The target is the putative ribosomal protein YlxQ from Clostridiaceae.

Target sequence: MVDKFLQFMGLIKRAGKLLEGYNKCEEAIRRNRVHFVIMSQDVSKNTWEKFLNYNDKYKVPVVKTIYTGEEIGNAIGSSEIKVVGVTDKNMGKALMNLLKKNEKL

Starting nanobody, numbered sequentially along its chain: EVQLVESGGGLVQPGGSLTLSCAASGSIFPFLVMAWYRQAPGKKRELVAGITPAGRPEYMDSVKGRFTISRDNAKNSVYLQMNSLRAEDTAVYYCAARLMGPNRDYYWGQGTLVTVSS

Predicted complex (target, then binder):
Amino acid sequence: MVDKFLQFMGLIKRAGKLLEGYNKCEEAIRRNRVHFVIMSQDVSKNTWEKFLNYNDKYKVPVVKTIYTGEEIGNAIGSSEIKVVGVTDKNMGKALMNLLKKNEKL
Amino acid sequence: EVQLVESGGGLVQPGGSLTLSCAASGSIFPFLVMAWYRQAPGKKRELVAGITPAGRPEYMDSVKGRFTISRDNAKNSVYLQMNSLRAEDTAVYYCAARLMGPNRDYYWGQGTLVTVSS
């Protein structure tokens, strides 16, 4: 079983371009060091709303996905993670394109 | 917060054409599912056309072949080209959006009036 989105996220981590967790992503947004923020399906409403406000303020794309925090953590060899950031613009764009291809009306 | 502003409505004769535009605010436009809805007097608001972030369109049956939805992610805009207009196409047309994924929070424009009359 191969999920290309989750597999590519693992590659981003191995390249050293993945921020893992709420606090690292929040700090990096404030310092303009993250290009995309990805959230789990089960991220809390407060966390989701806070990062939407950061999207408005810092112009950083924020997308909630269909994956649980457990699925994201497993894909990158870690415990449950509900917020991840991508620090490489091109890798982040490629990762997001995988999500767009699967979106239906 | 996404703000949506429609334009391009007006009065047009049967058989005529009209292009509606919707400009969206924010950097998340490339991740939005975009749609046009319409509401005629005394009727429920109905989906006319939608388009995914990847650009895949879908249309209600009565407008297939006459209407075309498109998007321009560089301009944060979605368009509805309406051809072969008929009196029953008269309605207020609304731009609508939601983020891709399981999020079902919708954003709505204020609407633009399209009147098809002789």

All structures and outcomes here are computed predictions, with no experimental measurement behind them.

Do V33T and E58K together make this nanobody a weaker binder of YlxQ? Yes, it is predicted to be far weaker than the starting design, which remains the baseline. Binder V33 in CDR1 rests against target E103, and binder E58 in CDR2 against target L105. The variant adds a hydroxyl to one and reverses the charge of the other, but it cannot be placed reliably on the target, and neither replacement can be singled out.

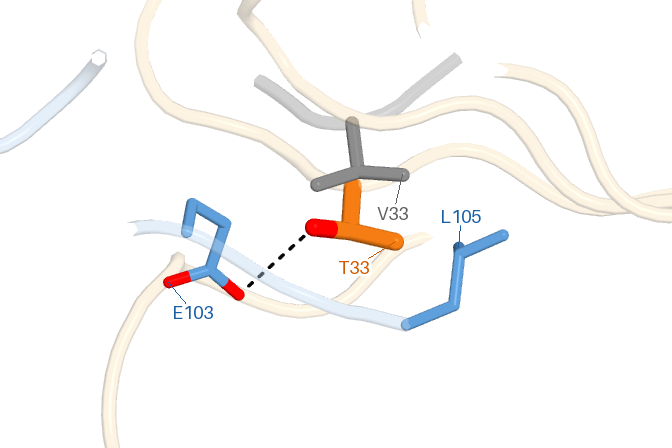
V33T near target E103 and L105, with the old side chain in gray, the new one in orange and target residues in blue. Throughout, dashed lines are the polar contacts of just the one model drawn; a bond that most other predictions lack is treated as absent in the text.

In what direction, if any, would P53L move binding? Sharply downward, by prediction. Binder P53 in CDR2 fits against target K100 and E103, whereas the leucine variant finds no dependable binding position. Proline's compact ring may both suit this spot and hold the loop in shape.

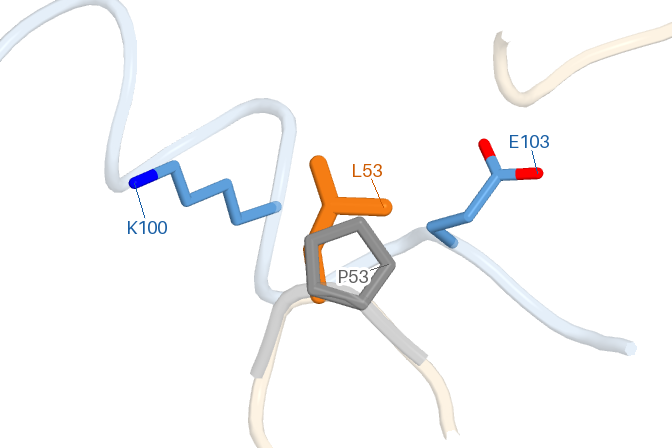
P53L, overlaid on the baseline's pose, beside target K100 and E103.

Do G50W and M100H reduce the binder's affinity? Yes, predicted affinity falls steeply. Binder G50 in CDR2 only grazes target L105, while M100 in CDR3 nestles among target V63, L99, K100 and E103. The variant's contacts are uncertain. Tryptophan may crowd a site that had no side chain, or histidine may be too polar and rigid to replace methionine.

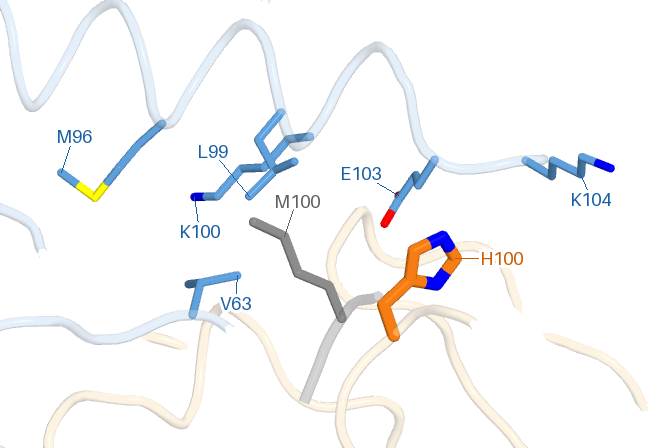
M100H among target V63, M96, L99, K100, E103 and K104.

Is complex formation favoured or disfavoured by N103V? Disfavoured, according to the prediction. Binder N103 in CDR3 makes only faint contact with target W48 and K64, yet with valine no clear bound arrangement emerges. A branched, nonpolar side chain may be a poor neighbour for the lysine's charge.

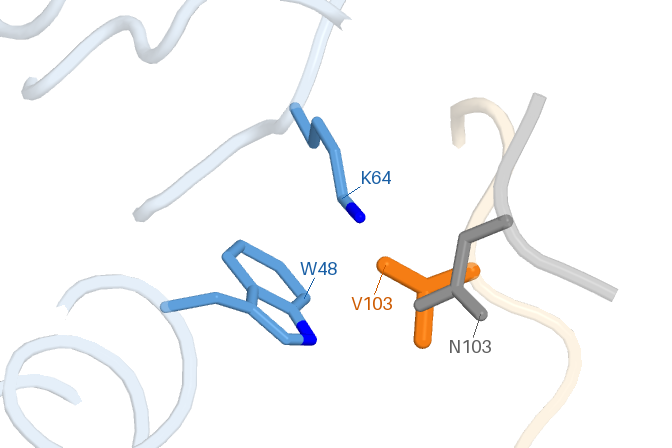
N103V beside target W48 and K64.

Does P30N make the nanobody a weaker binder? No, predicted binding is about the same, and the baseline keeps proline. Both residues merely brush target K100 from CDR1, which suggests that the proline ring is dispensable here.

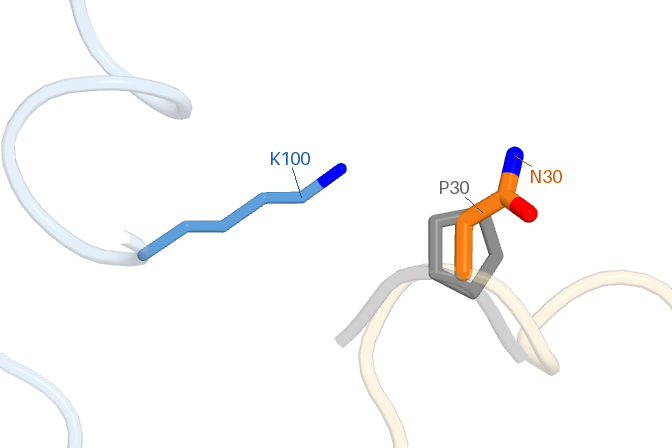
P30N beside target K100.

In what direction, if any, would N103G move binding? Downward, as modelled. Glycine removes the side chain lying near target W48 and K64, and the variant's placement becomes unclear. Since valine also loses ground, the missing polar group is a plausible common cause, though glycine may also loosen CDR3.

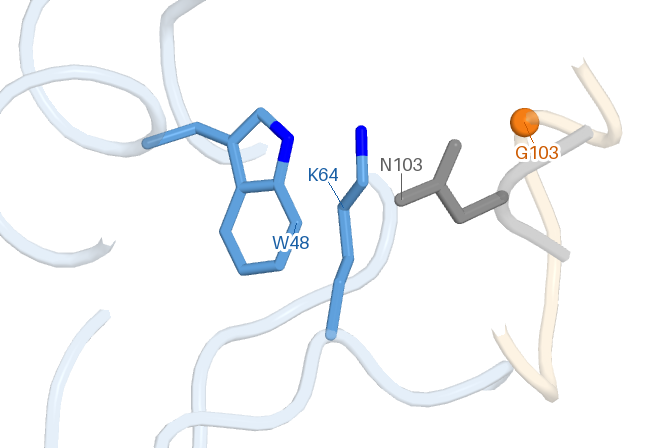
N103G beside target W48 and K64.

Does P57V reduce affinity for the target? No, predicted affinity seems steady, and the replacement is not kept. Proline and valine at this CDR2 position both just skim target L105, so there is probably little contact to gain or lose.

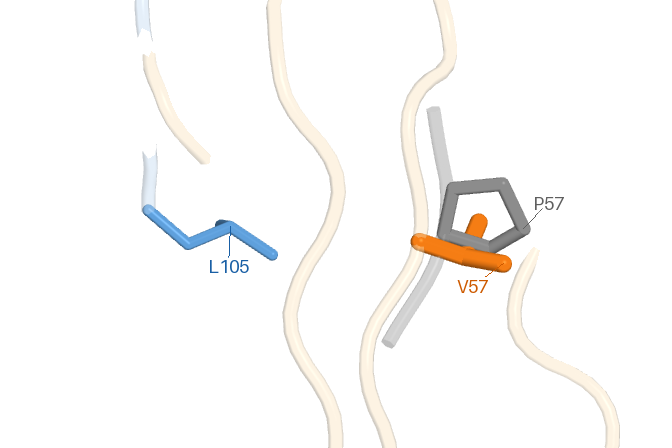
P57V next to target L105.

Is complex formation favoured or disfavoured by R98I with L99W? Strongly disfavoured in the prediction. In the baseline's CDR3, R98 forms a salt bridge with target E103 and a hydrogen bond to the backbone of target K104, while binder L99 leans on target W48. Isoleucine can supply neither polar interaction, and tryptophan may be too bulky. The variant has no trustworthy bound structure, and either replacement could be responsible.

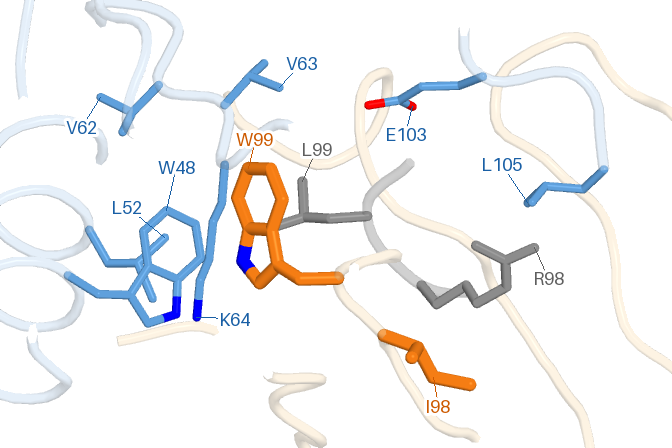
R98I and L99W with target residues including W48, L52, E103 and L105.

Does M100L make the nanobody a weaker binder? Yes, it is predicted to be far weaker. Methionine's fit among target V63, L99, K100 and E103 gives way to an uncertain complex. Leucine is also hydrophobic, so this site appears to need methionine's long, flexible, unbranched shape as well.

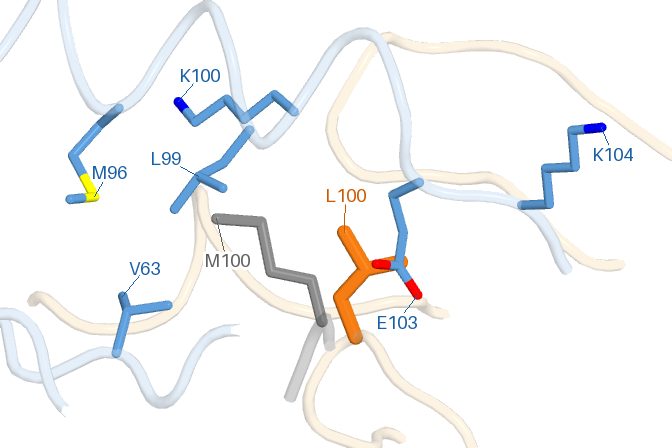
M100L, overlaid on the baseline's pose, among target V63, M96, L99, K100, E103 and K104.

In what direction, if any, would P30N with R98K move binding? Downward, by prediction, with no well-defined placement on the target. P30N alone, near target K100, makes little difference, so R98K is the likelier cause. Lysine keeps the positive charge but may be unable to engage both target E103 and the K104 backbone as arginine's broad guanidinium group does.

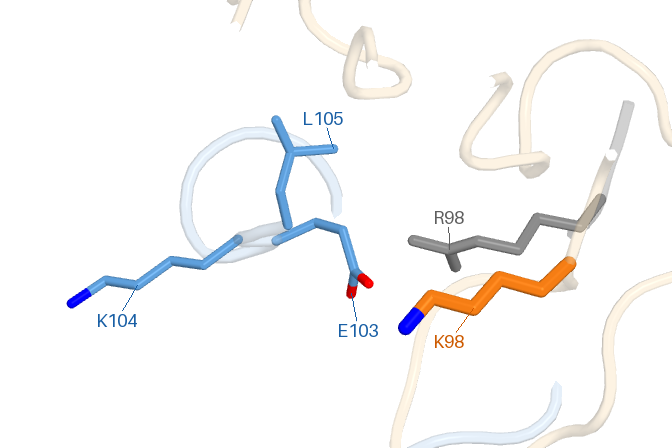
R98K beside target E103, K104 and L105.

Does F31L reduce the binder's affinity? No, predicted affinity increases, and this variant becomes the baseline. Binder F31 in CDR1 lies against target F36, P61, V63, M96 and K100, of which leucine retains P61, V63 and M96. Meanwhile, target K100 gains a hydrogen bond from the backbone of binder P30 and contact with binder A54. The smaller side chain may let the neighbouring loops settle closer.

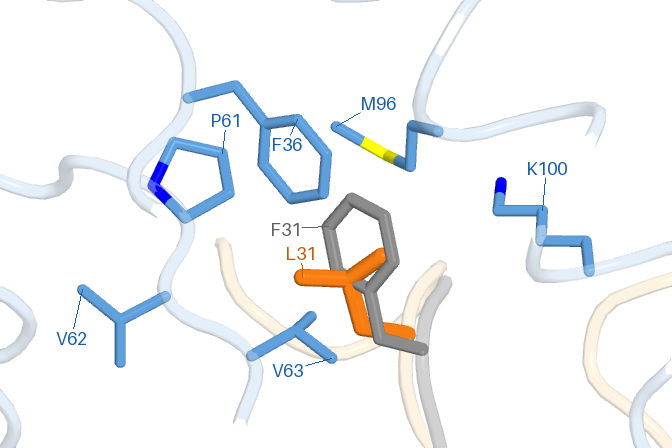
F31L among target F36, P61, V62, V63, M96 and K100.

Is complex formation favoured or disfavoured by I28F? Favoured, as modelled, so it joins F31L in the baseline. Binder I28 in CDR1 sits against target N55, which phenylalanine only grazes in this variant, and the backbone hydrogen bond from binder P30 to target K100 disappears. These contacts do not explain the gain.

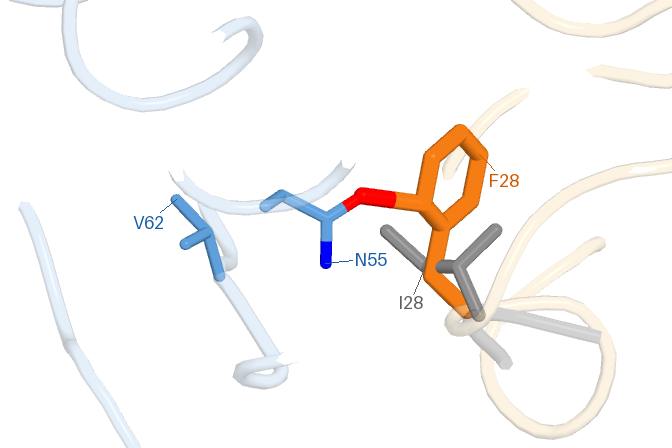
I28F near target N55 and V62.

Does L99F make the nanobody a weaker binder? No, predicted binding is essentially unchanged, and leucine stays. Phenylalanine at this CDR3 position preserves contact with target W48 and also reaches target L52, but binder L31 loses contact with target V63. The gain and loss may cancel.

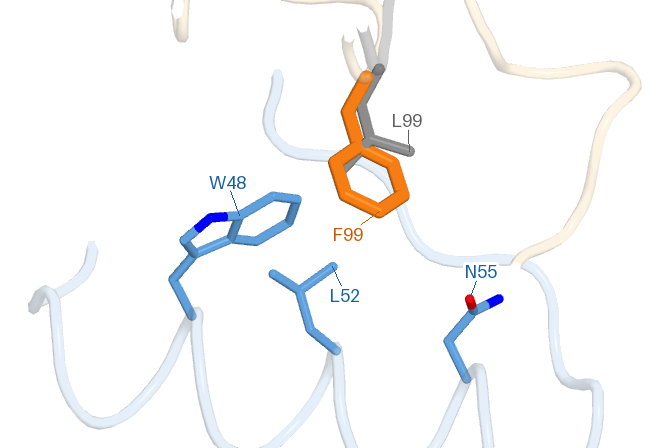
L99F beside target W48, L52 and N55.

In what direction, if any, would V33I move binding? Downward in the prediction, so valine stays. Both side chains rest on target E103, but binder R98 loses its hydrogen bond to the backbone of target K104, even as binder N103 gains contact with target W48. The extra bulk may disturb the fit around R98.

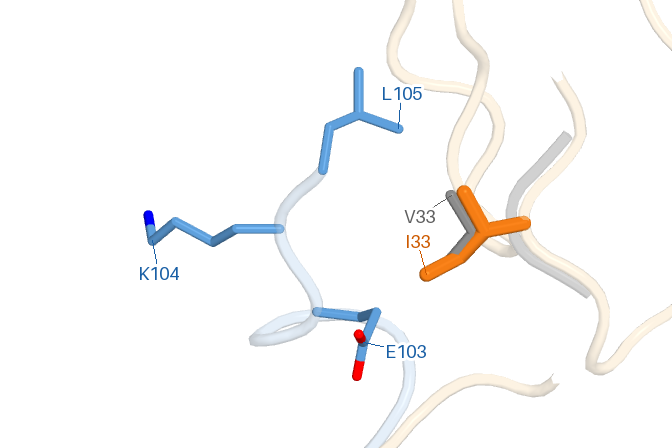
V33I beside target E103, K104 and L105.

Does R56Y reduce affinity for the target? No, computed affinity seems steady, and the baseline stands. Binder R56 in CDR2 donates hydrogen bonds to the backbone of target K101 and E103, whereas tyrosine only brushes target K101 and L105. Binder L31 also loses contact with target V63. The contacts leave it unclear why these losses cost so little.

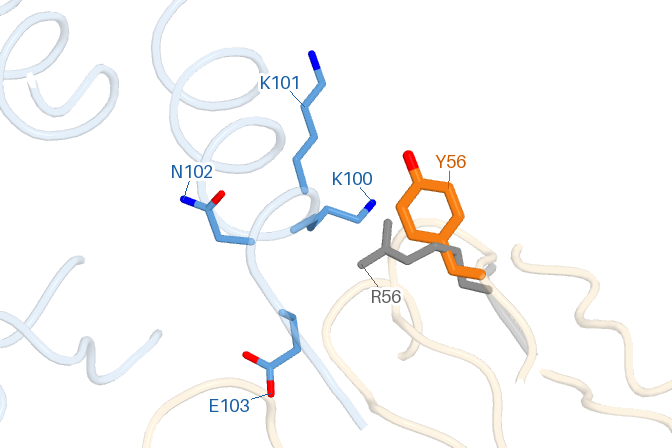
R56Y near target K100, K101, N102 and E103.

Is complex formation favoured or disfavoured by P30D with N103D? Favoured, by prediction, and both enter the baseline. Where binder P30 scarcely reaches target K100, D30 forms a salt bridge with it. Binder N103 only skims target W48, while D103 lies against target K64 and forms a salt bridge there. Binder S27 also gains a hydrogen bond to target K59, and binder P102 a contact with target Q41. Pairing acidic side chains with lysines probably helps, though neither replacement is tested alone.

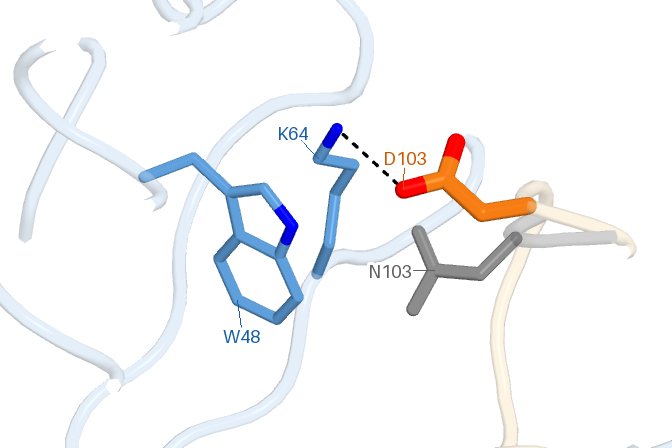
N103D beside target W48 and K64.

The best design overall carries I28F, P30D, F31L and N103D, and is predicted to bind far better than the start.

Final sequence: EVQLVESGGGLVQPGGSLTLSCAASGSFFDLLVMAWYRQAPGKKRELVAGITPAGRPEYMDSVKGRFTISRDNAKNSVYLQMNSLRAEDTAVYYCAARLMGPDRDYYWGQGTLVTVSS

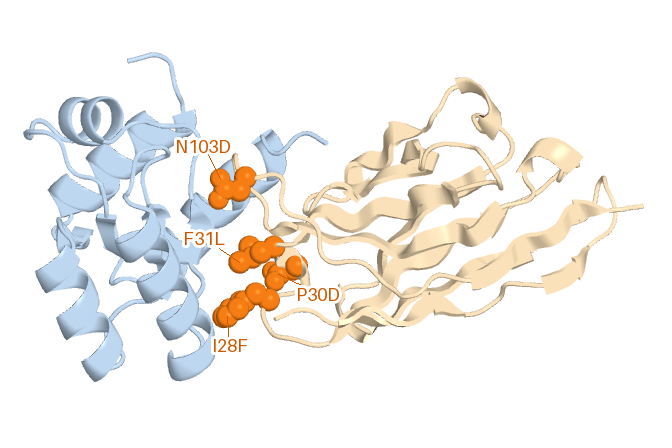
The final complex, with the target in pale blue, the binder in pale orange and side chains that differ from the start as orange spheres.

What does YlxQ want from a binder? The predictions favour a CDR3 with arginine at 98, engaging target E103 and the K104 backbone, and methionine at 100, fitting among target V63, L99, K100 and E103. They also favour compact residues along the target's C-terminal stretch, namely binder V33 and P53. In CDR1, leucine is preferred to phenylalanine at 31, against target P61 and M96, and phenylalanine to isoleucine at 28, where in the final design it rests on target N55, K59, V60 and P61. Aspartates at binder 30 and 103, taken together, complement target K100 and K64.

The predictions argue against leucine at binder 53 or 100, isoleucine at 33, and valine or glycine at 103. Both variants that replace R98 fare worse, and the pairs V33T with E58K and G50W with M100H are also best avoided. Binder positions 56, 57 and 99 appear more forgiving, accepting tyrosine, valine and phenylalanine respectively with little change in predicted binding.